Reshaping a minibinder against a ribosomal protein acetyltransferase

The target, [ribosomal protein bS18]-alanine N-acetyltransferase from Oceanospirillales: MPIRLMQEEDLAAVMINENAAYDFPWSSSIMASNQKRHYCVVFEAAADSENAGEVLGHAILSTVVDEASVLNIAVSPKAQRQRVGYQLMDDILQYAGSRNCIEVFLEVRESNRPAFTMYHQFGFNEVGVRNNYYPSHQGRENAILLACYL

The starting binder, a 91-residue miniprotein: MDKAQAERLARRLMRELGVDVSAFRLAAVEVAEIGDEVQIFLKFERKSDPDLQVRIRILPEEGGYLLIVFLVDKAARKTEPAQRFYEESEV

This is the structural model for those sequences.
């Protein structure tokens, strides 16, 4: 399987992917802290591919009580057409189910329309807004809170 | 904010929303490091039917806290859209 648990040794590669995927990435210290506390996975490129051994995506899921939250999900720009985001989401939702979570939450930039399409396909629906939550080049942007019942 | 403070704030909010707080018990309270912030999760279960729940997340926000309230019916597999409330920190 191309998805495996993130190890401490992966953090450098994860940060390369994080910085490539986001204008406002997590810091390496925030990533390291969350790797120790939550369910964290990487999508590793196939051994027979052009990007063999590279981290093409990562995802971080918290579980607290019987609720789960997708804290970070990032796909390398190099990994288009490989359904990396879908596979990561499927893995972390299966994990949340295995932990007997009843719901999964995530936050997404209001402007990120392609992400809404994928999340709706997984059954996520809008349940709230955090005003001016995300930094942006033009100030701050709202986060849309989405939830999926498991 | 510690768990006891979180519980007091959550119960006050429930009363302000018209919830009969005495009909619910606090079933869980957890403090978790989420990304770069600390969030608090509370689960209240109705005493007469534990599948009917009030769930509250308390998140840091500029100048105070954001409280997000979910009404959950586990038996029906339904969660109503969240209600949002802002609480200013005491200076």
């Amino acid at each position: 399987m191309p998805i495996r648990l993130m190890q401490e040794e992966d953090l450098a590669a994860v940060m390369i992917n994080e910085n490539a995927a986001y204008d406002f990435p997590w810091s390496s210290s925030i990533m390291a802290s969350n790797q120790k506390r939550h369910y964290c996975v990487v999508f590793e490129a196939a051994a027979d591919s052009e990007n063999a051994g590279e981290v093409l995506g990562h995802a971080i899921l918290s579980t607290v009580v019987d609720e789960a939250s997708v804290l970070n999900i990032a796909v390398s720009p190099k990994a288009q057409r490989q359904r990396v985001g879908y596979q990561l989401m499927d893995d972390i939702l299966q994990y949340a189910g295995s932990r007997n979570c009843i719901e999964v939450f995530l936050e997404v930039r209001e402007s990120n329309r392609p992400a809404f399409t994928m999340y709706h396909q997984f059954g996520f629906n809008e349940v709230g807004v955090r005003n001016n939550y995300y930094p942006s080049h033009q100030g701050r942007e709202n986060a849309i809170l989405l939830a999926c019942y498991l | 904010m510690d768990k006891a403070q979180a519980e007091r704030l959550a119960r006050r909010l429930m009363r302000e929303l018209g919830v009969d707080v005495s009909a619910f018990r606090l079933a869980a309270v957890e403090v978790a490091e989420i990304g770069d912030e600390v969030q608090i999760f509370l689960k209240f279960e109705r005493k007469s039917d534990p599948d009917l729940q009030v769930r509250i997340r308390i998140l840091p926000e500029e100048g105070g806290y954001l409280l997000i309230v979910f009404l959950v019916d586990k038996a029906a597999r339904k969660t109503e859209p969240a209600q949002r409330f802002y609480e200013e920190s005491e200076v």

The binder lays its five-stranded sheet against a site built largely of strands. Its first strand and the following loop meet target V64, V65 and L71 and a helix bearing I30, N34 and R37. Its middle strands face target D66, E67, F105 and R130, and its last strand runs beside target V127 and V129.

Every structure and binding effect described here is a computational prediction, not a measurement. Each variant is made from the working design, initially the starting binder, and replaces it only if predicted to bind better.

1. The first variant combines E30D and I34F in strand 1, where binder E30 lies against target V64 and V65, and I34 against target L71. It is predicted to engage the target about as strongly as the working design. The shorter aspartate reaches only V64, while the phenylalanine adds target H38, S62, V64 and S69. Binder A32 loses touch with V64, so gains and losses may cancel.

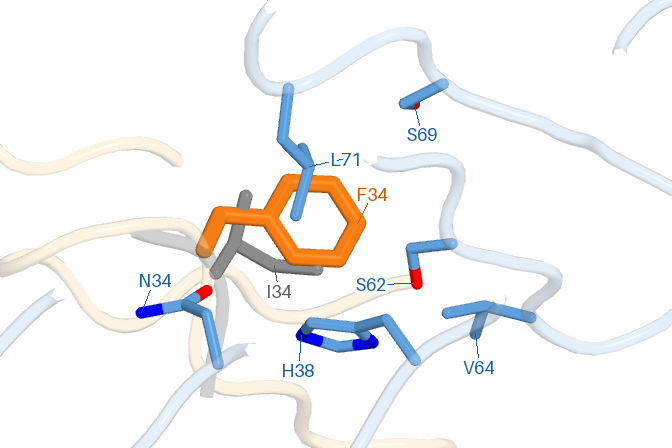
I34F near target H38, S62, V64, S69 and L71, with the old side chain gray, the new one orange and target residues blue. Here and below, any dashes link polar atoms that lie close in one sampled model; the description keeps to bonds found in a majority of the models.

2. A28M lengthens a strand 1 alanine that rests on target V65. Engineered into the working design, it preserves predicted binding. Methionine meets the same valine, but binder E30 and K43 lose contact with it, suggesting that the extra bulk merely takes over from its neighbors.

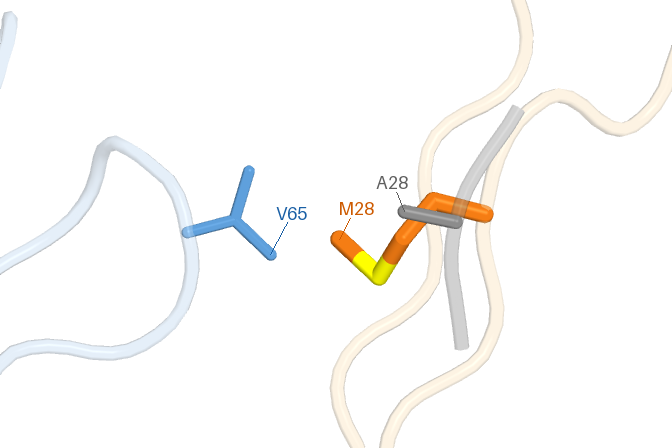
A28M beside target V65.

3. D36M removes the charge from a loop residue touching target I30. Think of it as a neutral swap for modelled binding. Methionine keeps I30 and reaches target W26, a reasonable nonpolar pairing, yet the added contact brings no evident benefit.

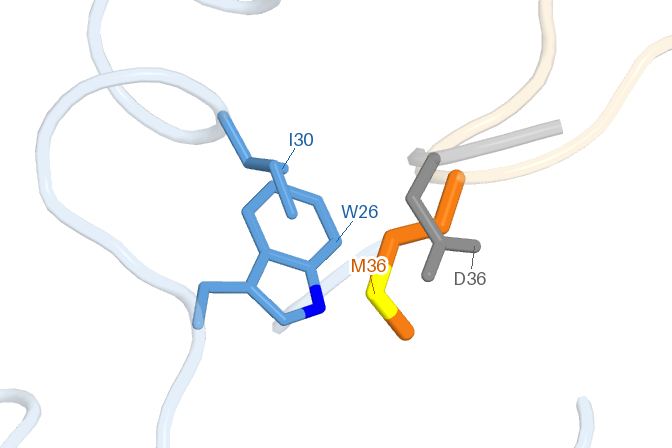
D36M with target W26 and I30.

4. R57E and R77Y replace two arginines. In strand 3, binder R57 forms a salt bridge with target E67, hydrogen-bonds to S69 and lies across F105. In strand 5, binder R77 touches target Y149 and bonds to the backbone of L150. The variant is predicted to engage the target far less strongly, and it finds no reliable binding position. A glutamate facing target E67 would turn attraction into repulsion, although either swap could be responsible.

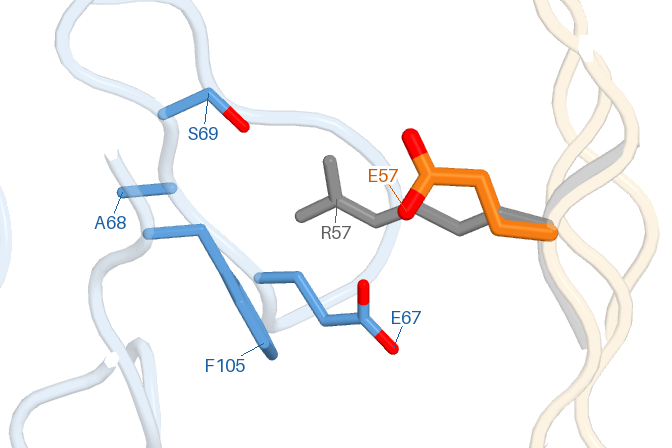
R57E, with the variant laid onto the earlier design's pose, near target E67, A68, S69 and F105.

5. P60K replaces a strand 3 proline whose backbone hydrogen-bonds to target R130. In the working design, this swap leaves predicted binding about the same. The lysine makes no lasting target contact, and binder L66 lets go of R130, so these contacts appear dispensable.

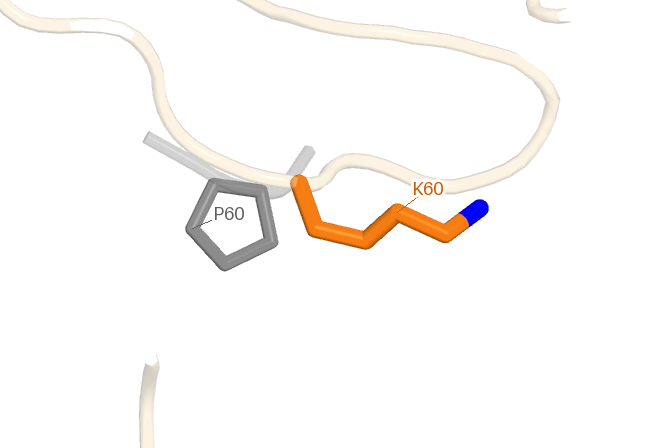
P60K, with no target residue close enough to be drawn.

6. G35M adds a side chain to a loop glycine whose backbone bonds to target N34. It amounts to a large upgrade in predicted binding and becomes the working design. Methionine settles against target W26 and L71, while the backbone bond and binder E33's salt bridge to target R37 disappear. Covering those nonpolar side chains plausibly helps in this setting, though contacts also shift elsewhere.

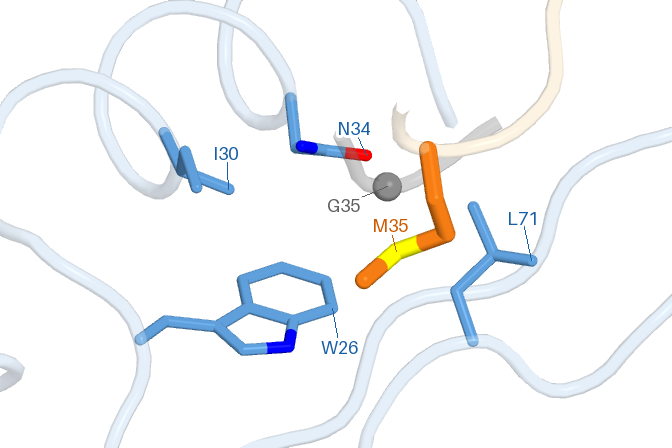
G35M among target W26, I30, N34 and L71.

7. M35G takes that methionine away from target W26 and L71, and T79S trims a strand 5 threonine lying against target Y149. The variant is predicted to engage the target more strongly, and both swaps are kept. Glycine only grazes its neighbors, binder E33 regains its salt bridge, and serine bonds to target E103 while retaining Y149. This design differs from the start by T79S alone, so serine accounts for the gain over the start. Threonine originally bonded to E103 too, so the advantage may lie in a less crowded fit.

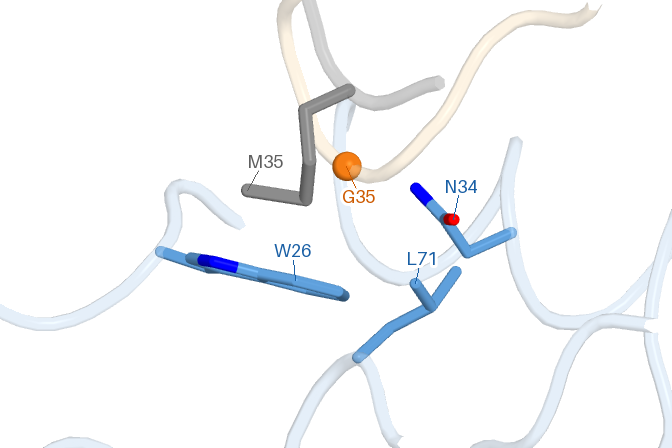
M35G near target W26, N34 and L71.

8. E37K reverses a strand 2 charge that pairs with target R130 but sits near the like-charged target E107. F70H alters a strand 4 ring nestled among target F105, V127 and A147. Engineered into the working design, the pair greatly loosens predicted binding. Lysine loses the salt bridge and only brushes target Y133, and the more polar histidine no longer reaches A147. Either loss could matter.

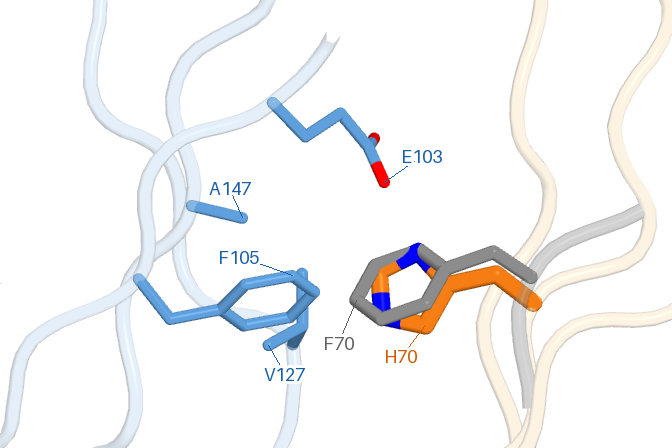
F70H among target E103, F105, V127 and A147.

9. E30I makes the binder residue over target V64 and V65 nonpolar, while E37R replaces the glutamate paired with target R130. Think of the combination as a downgrade to predicted binding. Isoleucine keeps both valines. The arginine bonds to target Y133 but places a positive charge near R130, making it the likelier, though unproven, cause.

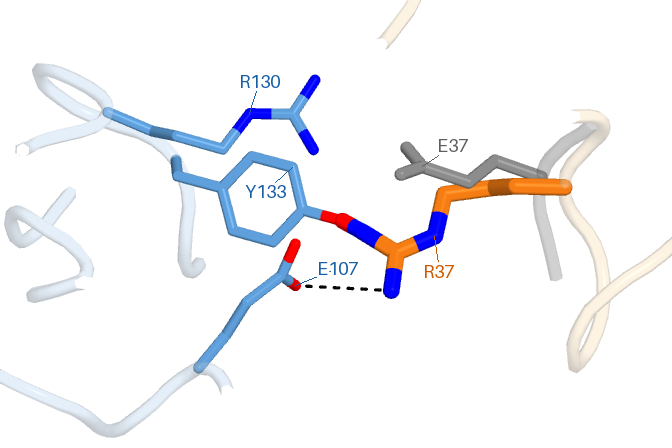
E37R near target E107, R130 and Y133.

10. D36E extends a loop aspartate that now only skims target I30 and Y133. The variant is expected to engage the target as strongly as the working design. Glutamate sits more firmly against I30, while binder E33 loses a bond to target H38. As with methionine, extra reach here seems to buy little.

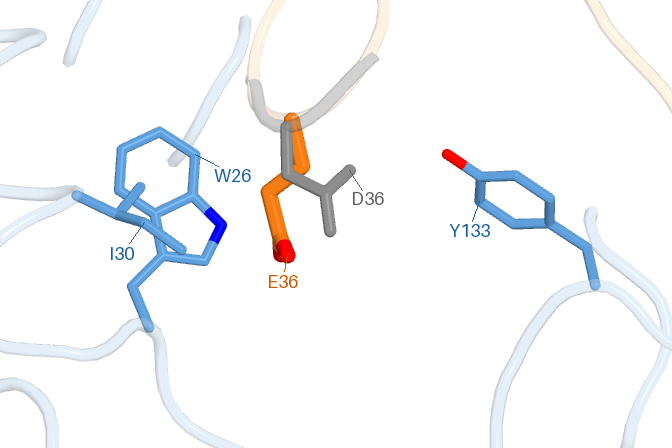
D36E with target W26, I30 and Y133.

11. A32E enlarges a strand 1 residue touching target V64, and E61Q neutralizes a loop glutamate salt-bridged to target R130. Together they preserve computed binding. The new glutamate still meets V64, but glutamine makes only glancing contact with target R130 and N131. This salt bridge appears expendable, unless A32E compensates for it.

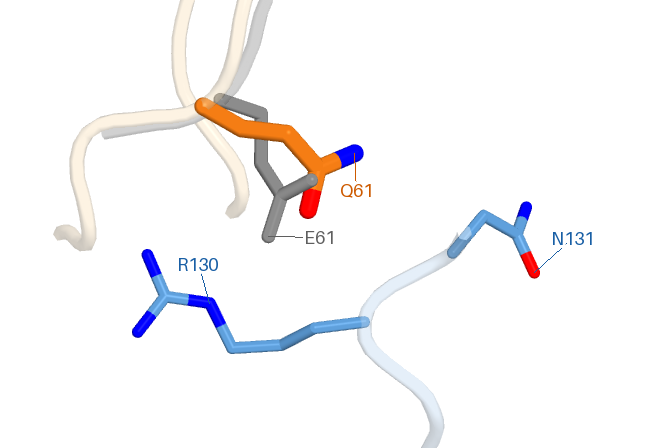
E61Q near target R130 and N131.

12. R55F replaces a strand 3 arginine that forms salt bridges with target D66 and E67 and touches I102. Think of it as neutral for predicted binding. The ring lies against the same residues without pairing charges. Surface salt bridges compete with water, which may explain why simple packing serves equally well.

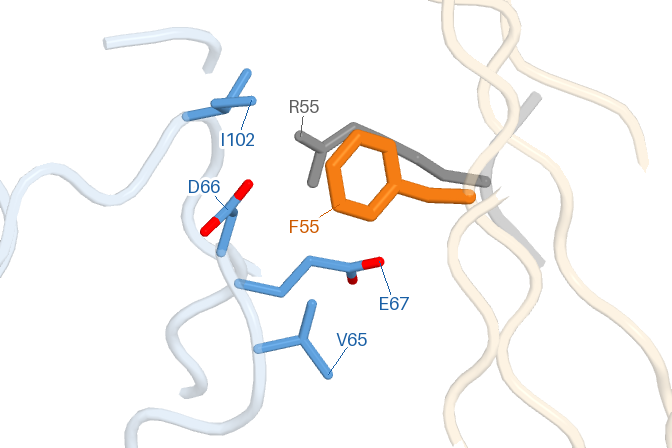
R55F with target V65, D66, E67 and I102.

13. S79K lengthens the serine that bonds to target E103 and touches Y149. The variant is predicted to engage the target less strongly. Lysine does form a salt bridge with E103, but binder F70 loses target A147 and binder R77 loses target Y149. A long side chain probably crowds this corner, consistent with serine's advantage over threonine.

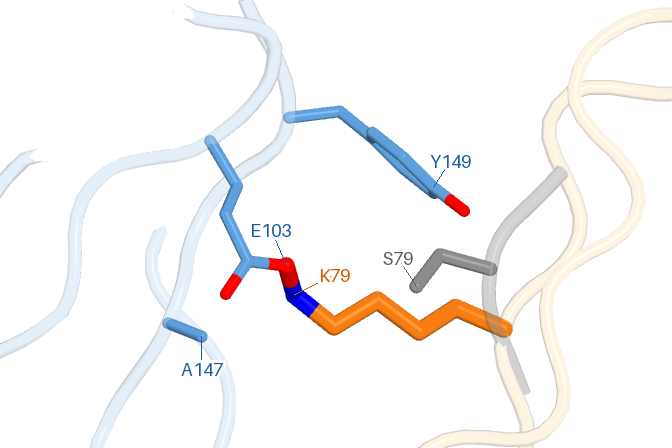
S79K near target E103, A147 and Y149.

14. G35I puts a branched side chain on the loop glycine, which lies just within reach of target W26, N34 and L71. Added to the working design, it preserves predicted binding. Isoleucine contacts W26 and L71 as methionine did, and its backbone bonds to N34. Filling this space is evidently no guarantee of a gain, which may depend on side-chain shape or on the residue at binder position 79.

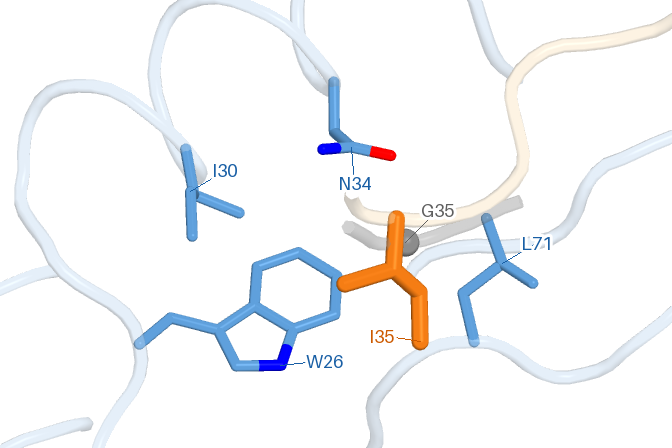
G35I among target W26, I30, N34 and L71.

15. E37N, made alone, removes the binder charge lying between target R130 and E107. It is a downgrade to modelled binding. Asparagine bonds to target Y133 and escapes the repulsion from E107, but gives up the salt bridge. Every replacement tried here loses that link to R130, suggesting that it is worth more than the repulsion costs.

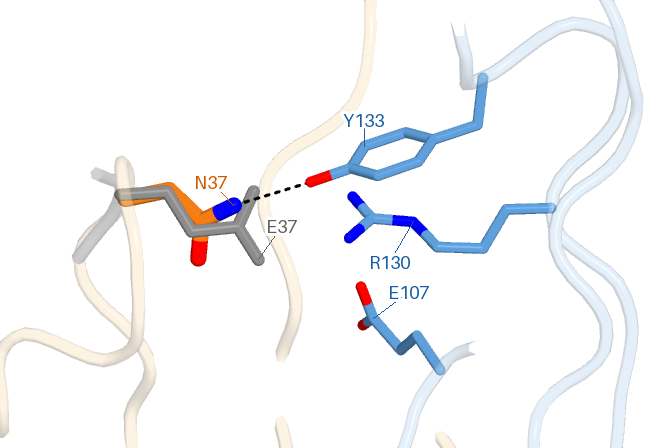
E37N near target E107, R130 and Y133.

16. R57Y replaces the arginine that contacts target E67, A68, S69 and F105, and P60E replaces the proline whose backbone bonds to target R130. The variant is predicted to engage the target far less strongly. Glutamate keeps the backbone bond, whereas tyrosine retains only E67, through packing and a hydrogen bond. Since position 60 tolerated lysine, suspicion falls on the lost arginine, though it is not tested alone.

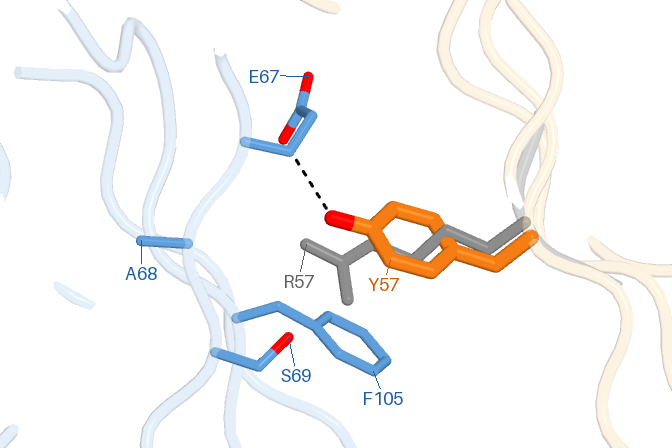
R57Y near target E67, A68, S69 and F105.

17. I34L reshapes the strand 1 side chain against target L71, and I68V shortens a strand 4 residue against target L145. Engineered into the working design, the pair tightens predicted binding and is carried forward. Leucine keeps L71 and adds target S62, while valine only grazes target F105 and L145. Nearby, binder G35 bonds to target N34 and D36 meets target I30. The loop may seat better, but neither swap can be credited alone.

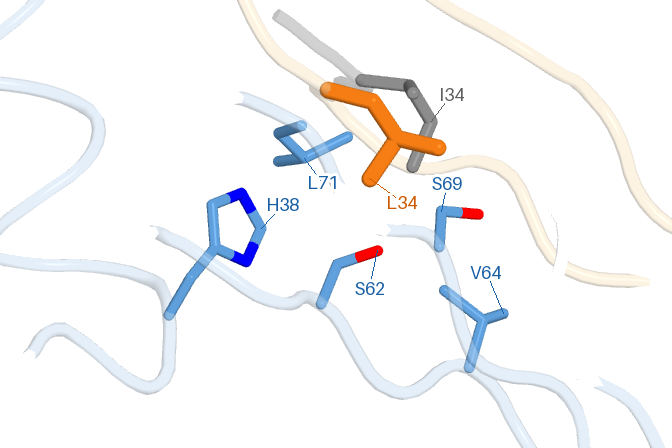
I34L near target H38, S62, V64, S69 and L71.

18. E30D shortens the glutamate over target V64 and V65, and E33H replaces a strand 1 residue that forms a salt bridge with target R37 and a backbone bond to H38. Think of the pair as neutral for predicted binding. Aspartate again keeps only V64. Histidine loses the salt bridge but still lies against R37 and bonds to H38, which apparently suffices.

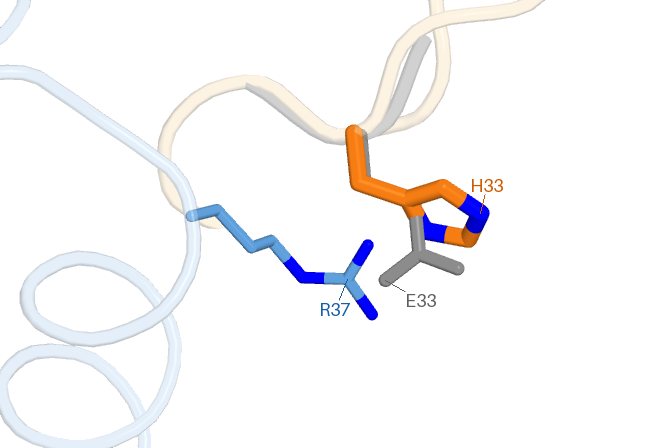
E33H beside target R37.

The best design is variant 17, which differs from the start by I34L, I68V and T79S. Its interface is modelled with confidence, and it is predicted to bind far better than the starting binder.

Its sequence: MDKAQAERLARRLMRELGVDVSAFRLAAVEVAELGDEVQIFLKFERKSDPDLQVRIRILPEEGGYLLVVFLVDKAARKSEPAQRFYEESEV

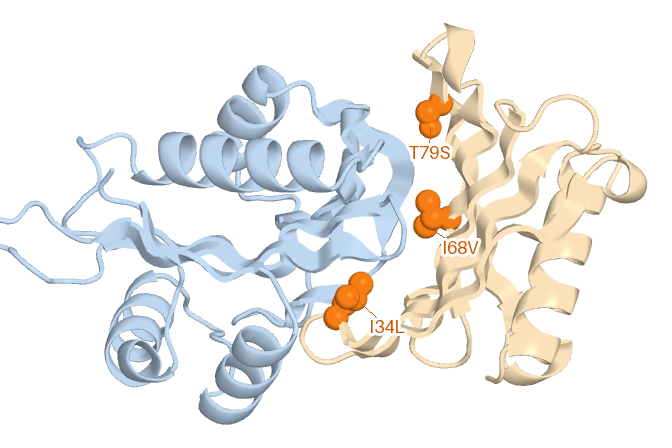
The whole final complex, with the target pale blue, the binder pale orange and the side chains that differ from the start as orange spheres.

For this target, the predictions favor an acidic side chain at binder position 37 to pair with target R130, and a small polar serine at 79 beside target E103 and Y149. They also favor arginine at 57, spanning target E67, S69 and F105, although that evidence comes from paired swaps. With the same caveat, they support keeping F70 on the nonpolar patch around target F105 and V127, keeping R77 by target Y149, and combining leucine at 34, against target L71, with valine at 68.

Binder positions 28, 30, 32, 33, 36, 55, 60 and 61 appear tolerant of change, and 35 accommodates either glycine or a nonpolar side chain facing target W26. The changes to avoid are a neutral or positive residue at 37, a long side chain at 79 and, probably, any loss of the arginine at 57.